The target is a type II toxin-antitoxin system death-on-curing family toxin from Halobacteria, possibly a single domain of it.

Target: MESVLQYVSEGFFGEVPETVHEKAVHLMRLLVADHPFVDGNKRTALRTVVVFYMLNGYLFDYGDEIRALLHRFATDEAAVDIQTAVIYFRACARRN

Starting minibinder: SAQEDNADVLEMLQKLLVELRRLKAQGVPGKEIYRRLKVAANKFASEAIKRRGITDPADKARVRAFHMAVFEISVKDAAQQ

Computed backbone of the complex, before any changes:
């Protein structure tokens, strides 16, 4: 409930500037959740997040868990723990 | 389609990355880089609409809004850093 109220009052992660990793997760949600389950769509979304990180000065060195995360966004977005996703993205992102 | 929408914005961001790097190397101020890349993003949306033969006004608006949302998320802060 708190995260829904925060989203509504402040936008996706708030009207205050989001961190680069919060933006990356937001972008992933936008590309996958609005365009459910087509195999090519998940790969295209992942490539897009890689380019997003490059634009913002990072290399996105994700591991095997990314596929499970993409699947959850595509199939049950409301069940995705956004803070856990942000923590994972932050852990995979290397300042370039 | 959704696949086409996502392919289009990927292409847009790849091109904008090249342009961002070029403009930064030339010393263009970040606010001006943002303005130029925003114009380019809008042109990418227009070109996608034309190439895909989209004529329905609501579909045109949706495709443009999607391009611009991806642009703002991805480029606004990057251009001005």
């Amino acid at each position: 409930m708190e995260s829904v109220l925060q989203y509504v009052s402040e936008g996706f992660f708030g009207e205050v500037p989001e961190t680069v990793h919060e933006k990356a997760v937001h972008l992933m949600r936008l590309l996958v959740a609005d365009h459910p389950f087509v195999d090519g769509n998940k790969r295209t979304a992942l490539r897009t997040v890689v380019v997003f990180y490059m634009l913002n000065g990072y290399l996105f060195d994700y591991g095997d868990e990314i596929r499970a995360l993409l699947h959850r966004f595509a199939t049950d977005e409301a069940a995705v723990d956004i803070q856990t996703a942000v923590i994972y993205f932050r852990a995979c992102a290397r300042r370039n | 389609s959704a696949q086409e929408d996502n392919a289009d914005v990927l292409e847009m961001l790849q091109k904008l990355l090249v342009e961002l790097r070029r403009l930064k190397a030339q010393g263009v101020p970040g606010k001006e880089i943002y303005r130029r890349l925003k114009v380019a993003a809008n042109k990418f949306a227009s070109e996608a609409i034309k190439r895909r033969g989209i004529t329905d006004p609501a579909d045109k608006a949706r495709v443009r809004a999607f391009h611009m949302a991806v642009f703002e998320i991805s480029v606004k802060d990057a251009a001005q850093q």

All structures and binding outcomes here were computed, not measured.

## Variant 1: D5E+L10M+R21A

In binder helix 1, L10 rested against target T44, R47 and T48, R21 grazed target M54, and D5 had no steady partner. What this variant did to predicted binding, relative to the starting baseline, was reduce it sharply. It could not be placed reliably. Losing leucine's branched shape is a plausible cause, though the mutations were not separated.

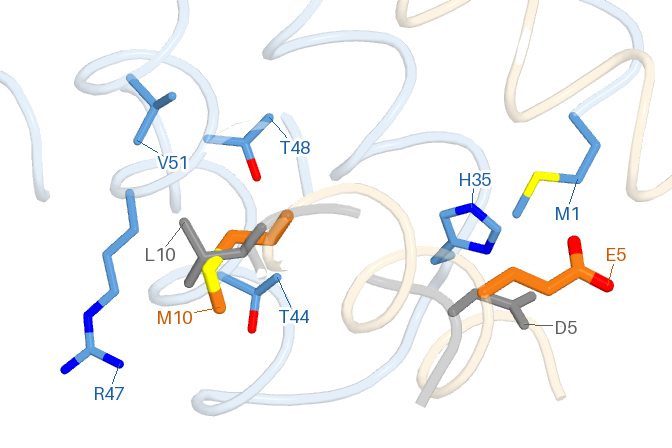
L10M and D5E near target H35, T44, R47 and T48, with old side chains gray, new ones orange and target residues blue. Only one of the repeated predictions is pictured each time, with dashes for its possible hydrogen bonds; the discussion ignores those that don't recur across predictions.

## Variant 2: A2Q+N6E+R21W

Binder A2 touched target H35, N6 hydrogen-bonded to target N41 and the L31 backbone, and R21 skimmed M54. This variant was a far worse predicted binder than the baseline, with no dependable pose. Glutamate lacks asparagine's side-chain hydrogen-bond donor, which may have mattered.

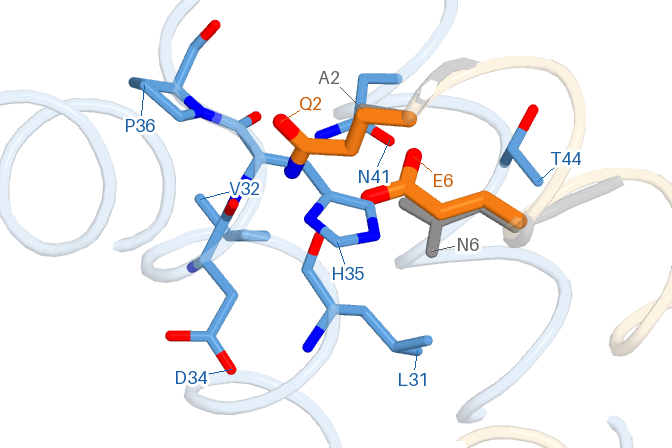
N6E and A2Q overlaid on the earlier pose, near target L31, H35 and N41.

## Variant 3: A78Q

A78, in binder helix 3, sat against target L55 and N56. Once A78Q was introduced, the binder became much weaker in the prediction. Glutamine hydrogen-bonded to the target's L55 backbone, but alanine's packing was gone. This spot probably suits a small side chain that lets the helix lie close.

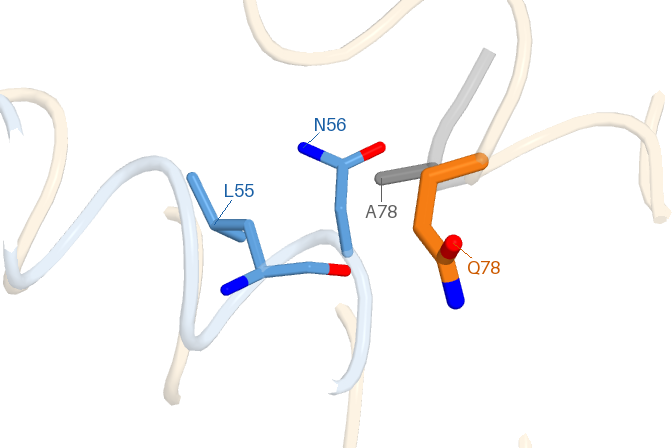
A78Q beside target L55 and N56.

## Variant 4: A2G+L10S+R21F

Binder A2 met target H35, L10 covered T44, R47 and T48, and R21 brushed M54. With these mutations, expected binding was far poorer. S10 hydrogen-bonded to target T48, G2 and F21 made only glancing contact, and binder L17 gained target V51. Serine's hydrogen bond probably could not replace leucine's nonpolar bulk, though glycine may also have loosened the helix.

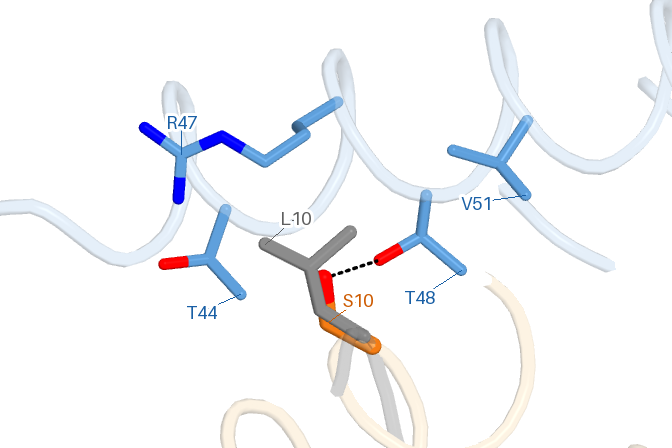
L10S among target T44, R47, T48 and V51.

## Variant 5: L13V

L13, in binder helix 1, leaned on target L55. Predicted engagement of the target by L13V waned severely, leaving no trustworthy pose. Valine is shorter and less comfortable in a helix, so nonpolar character alone was apparently not enough.

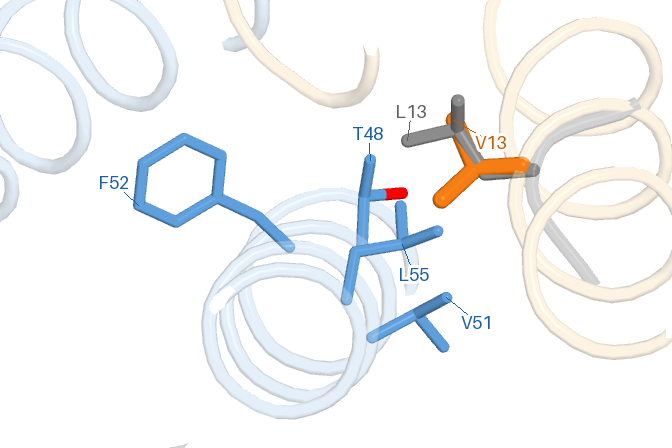
L13V overlaid on the earlier pose, near target V51, F52 and L55.

## Variant 6: N6H+L17M+D77E

Binder N6 bonded to target L31 and N41, L17 lay on M54 and L55, and D77 formed a salt bridge with K23. The effect on predicted binding was a large drop from the baseline. No convincing complex emerged to show why, although histidine's ring might not reproduce asparagine's hydrogen-bond geometry.

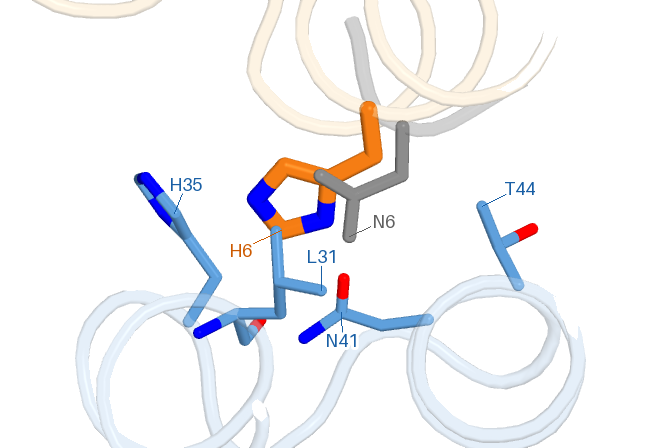
N6H near target L31, H35, N41 and T44.

## Variant 7: A2G+L10I+D77E

Binder A2 contacted target H35, L10 met T44, R47 and T48, and D77 paired with K23. This variant was modelled as a much worse binder than the baseline, and its placement was uncertain. Isoleucine branches closer to the backbone than leucine and may fit poorly, but the other mutations could share the blame.

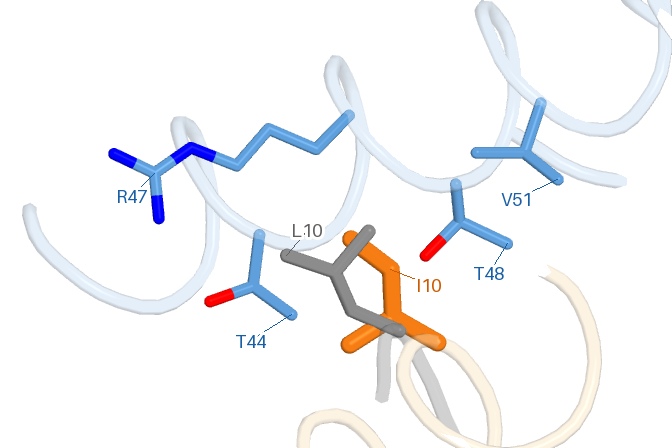
L10I with target T44, R47, T48 and V51.

## Variant 8: V9W

V9, in binder helix 1, only grazed target L31. Once V9W was in place, computed binding became far weaker. Tryptophan contacted target L31, T44 and T48 and hydrogen-bonded to T48, but the pose shifted. Binder A2 lost H35, and N6 lost its packing and hydrogen bond with L31. The large ring seemingly made room by displacing established contacts.

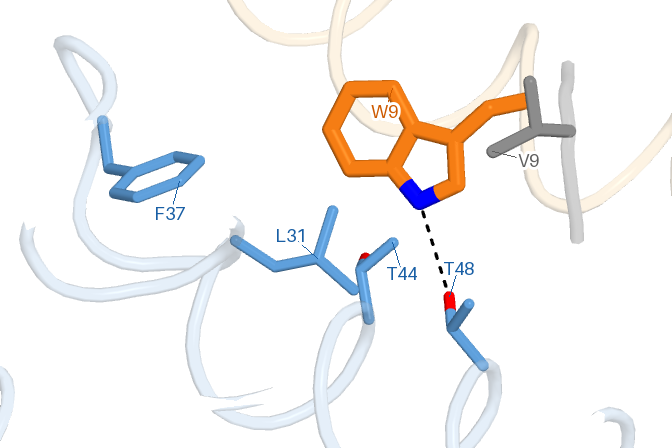
V9W with target L31, F37, T44 and T48.

## Variant 9: L20M+D77E+Q81L

Binder L20 brushed target L55, D77 paired with K23, and terminal Q81 had no lasting contact. With these mutations, binding was likely to be poorer than the baseline's. M20 settled against target L55, E77 kept the salt bridge, and L81 stayed unengaged. These contacts do not explain the decline.

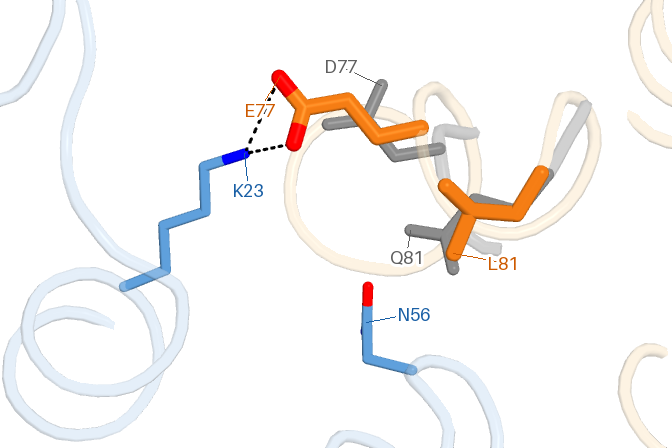
D77E and Q81L with target K23 and N56.

## Variant 10: I73F+S74R+A78L

In binder helix 3, I73 touched target K23 and H26, and A78 touched L55 and N56. S74 lay against target F52, its backbone hydrogen-bonding to N56. Predicted engagement fell steeply, and no pose was credible. Enlarging all three side chains probably crowded a close-fitting face.

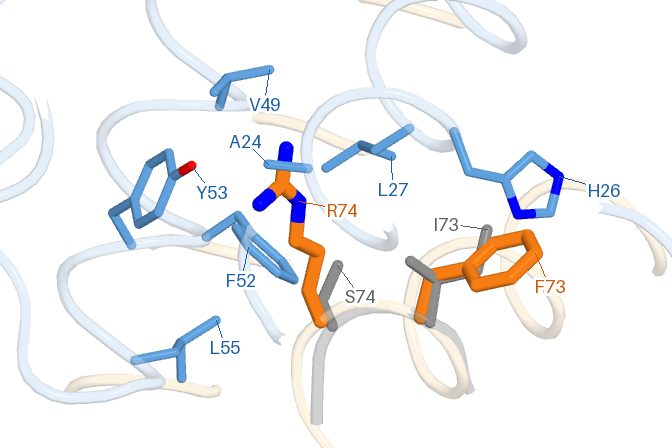
S74R and I73F overlaid on the earlier pose, near target H26, L27, F52 and L55.

## Variant 11: A7S+V9F+I73L

Binder A7 and V9 lightly touched target T44 and L31, respectively, while I73 met K23 and H26. What these mutations did to modelled binding was cut it heavily. S7 stayed marginal, F9 contacted target L31 and H35, and L73 added Y7 and L27. Binder L13 gained target T48, while D59 and V63 reached F37. Yet A2 lost H35 and N6 lost L31, as with V9W, suggesting that an aromatic at position 9 disturbs the start of helix 1.

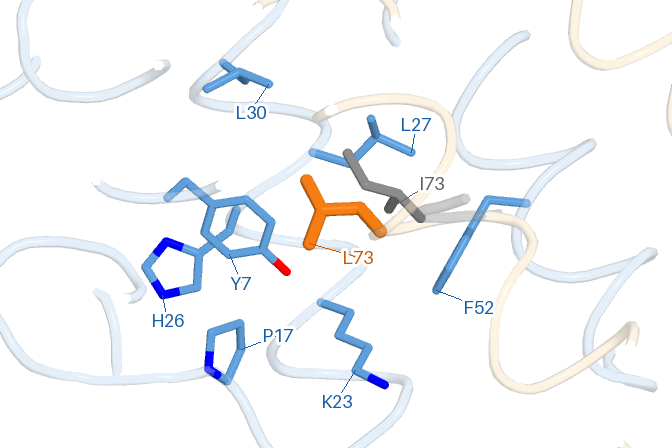
I73L among target Y7, K23, H26 and L27.

## Variant 12: A7E

A7, in binder helix 1, made only slight contact with target T44. The A7E variant was a better predicted binder than the baseline. Glutamate itself still only skimmed T44, but binder Q3 gained packing and a hydrogen bond with target N41, the latter to its backbone. The benefit may have been indirect, through positioning Q3 a helical turn away. A7E was carried forward as the new baseline.

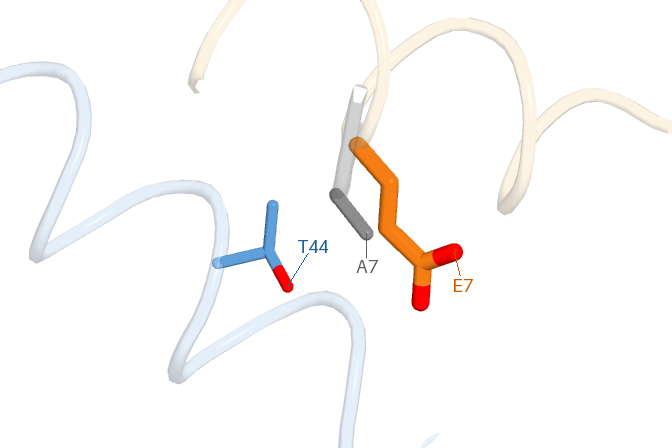
A7E beside target T44.

## Variant 13: A2N+L10W+V70M

Binder A2 touched target H35, L10 rested on T44, R47 and T48, and helix 3's V70 met L27. Once these mutations were added, predicted binding became much weaker, with no reliable docking. Tryptophan may have overfilled the site, but like every L10 replacement so far, it was not tested alone.

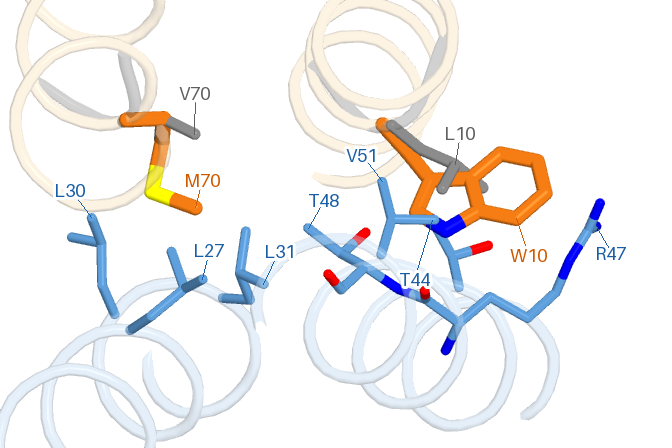
L10W and V70M overlaid on the earlier pose, near target L27, L31, T44 and T48.

## Variant 14: V9K+K24R+R52Q

Binder V9 skimmed target L31, while K24 in helix 1 and R52 in helix 2 had no steady partners. With this set, binding was expected to be better. K9 and Q52 made no lasting contact, and R24 just brushed target L55. Elsewhere, binder E7 hydrogen-bonded to target T44, L13 gained V51 and F66 gained D34, while Q3 lost its packing against N41.

Unlike an aromatic ring, flexible lysine may swing into solvent and let the helix settle, but no single mutation can be credited. All three joined A7E in the baseline.

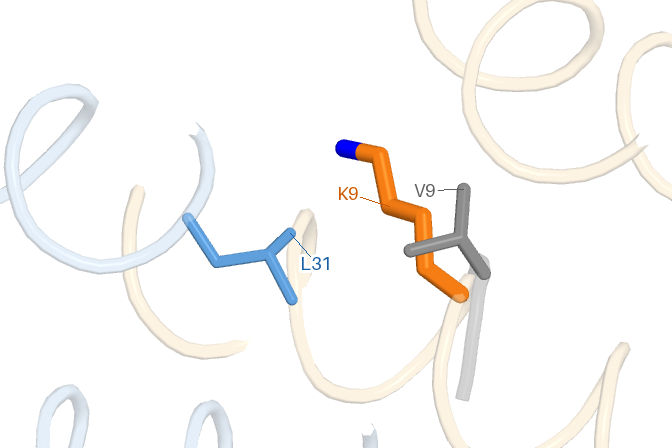
V9K beside target L31.

## Variant 15: Q3E+N42E+A78F

Binder Q3 lay against target G40 and hydrogen-bonded to T44 and the N41 backbone. N42 in binder helix 2 was unengaged, and A78 met target L55 and N56. Computed engagement collapsed, and the pose could not be trusted. Q3E removed a hydrogen-bond donor and A78F added bulk where alanine had fitted, so either could be responsible.

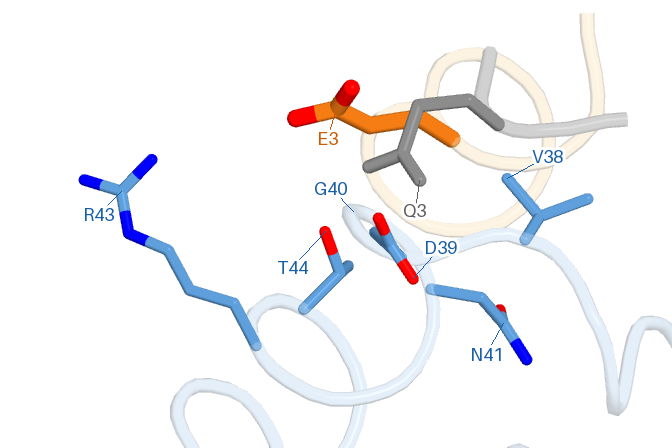
Q3E near target D39, G40, N41 and T44.

## Variant 16: I73M

In this baseline, binder I73 contacted target Y7 and K23. What I73M did to predicted binding was essentially nothing. Methionine kept target Y7 and traded K23 for L27, apparently an even exchange of nonpolar packing. The baseline retained isoleucine.

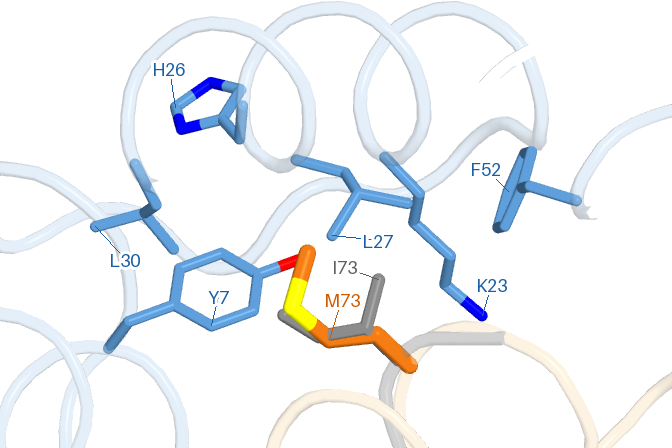
I73M among target Y7, K23 and L27.

## Variant 17: L17I

L17, in binder helix 1, covered target V51, M54 and L55. L17I was a far worse binder than the baseline in the prediction. Isoleucine kept only L55, while binder L13 lost target V51 and L55, and F66 lost L31. New contacts (binder D5 hydrogen-bonding to H35, K9 pairing with D34, I73 touching L27) did not compensate. Moving the side-chain branch probably unseated the helix from this hydrophobic patch.

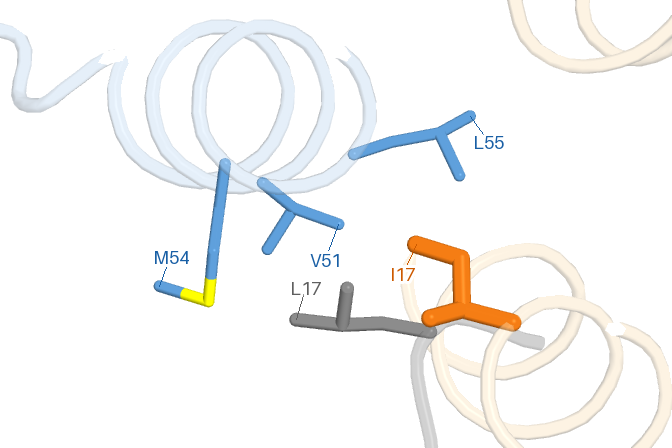
L17I against target V51, M54 and L55.

## Variant 18: Q3L+L17P+R62L

Binder Q3 engaged target G40, N41 and T44, L17 covered V51, M54 and L55, and helix 3's R62 had no steady partner. Once these mutations were made, modelled binding weakened drastically, with no believable pose. Leucine cannot supply glutamine's side-chain hydrogen bonds, and proline likely disrupted helix 1.

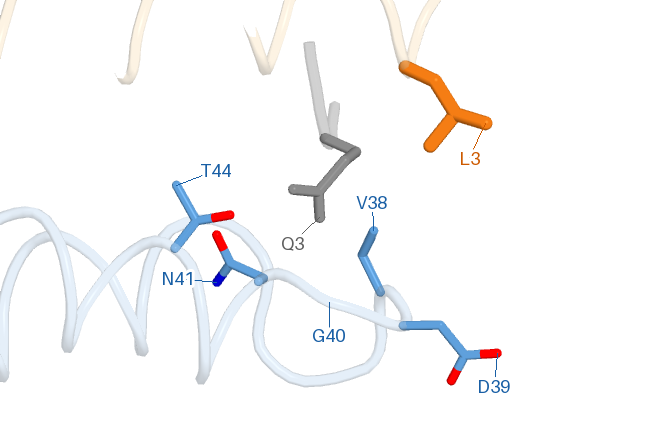
Q3L overlaid on the earlier pose, near target G40, N41 and T44.

## The resulting design

The best design was variant 14, carrying A7E+V9K+K24R+R52Q. Its predicted binding was far better than the starting design's, and its interface was modelled with confidence.

Final sequence: SAQEDNEDKLEMLQKLLVELRRLRAQGVPGKEIYRRLKVAANKFASEAIKRQGITDPADKARVRAFHMAVFEISVKDAAQQ

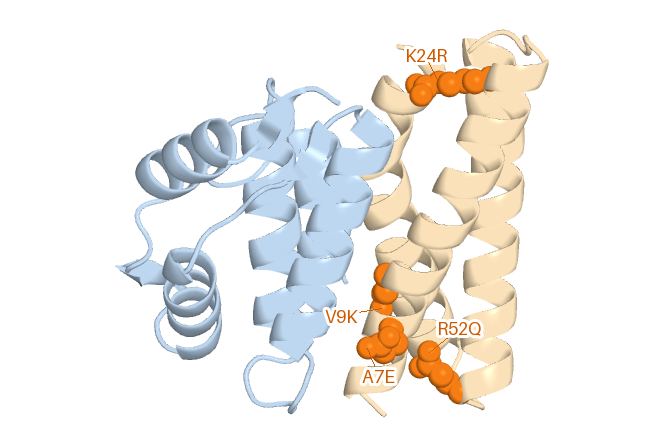
The final complex, with the target pale blue, the binder pale orange and side chains that differ from the start as orange spheres.

## What this target wants

The predictions favored leucines along binder helix 1: L10 against target T44, R47 and T48, and L13 and L17 against the hydrophobic patch around V51 and L55. The evidence was clearest at 13 and 17, where single swaps to valine and isoleucine, respectively, were costly. At the helix's start, they favored polar side chains, with Q3, N6 and E7 hydrogen-bonding around target L31, N41 and T44, and small A2 beside H35.

On binder helix 3, the favored design had nonpolar F66 and V70 over target L27, L30 and L31, and V75 on L55. Position 73 accepted isoleucine or methionine. Small S74 and A78 sat close to target F52, L55 and N56, and acidic D77 paired with K23. Several of these residues were never tested individually.

The predictions disfavored aromatics at binder position 9, larger side chains at 78, and any new contact gained at the expense of the leucine packing or N6's hydrogen bonds.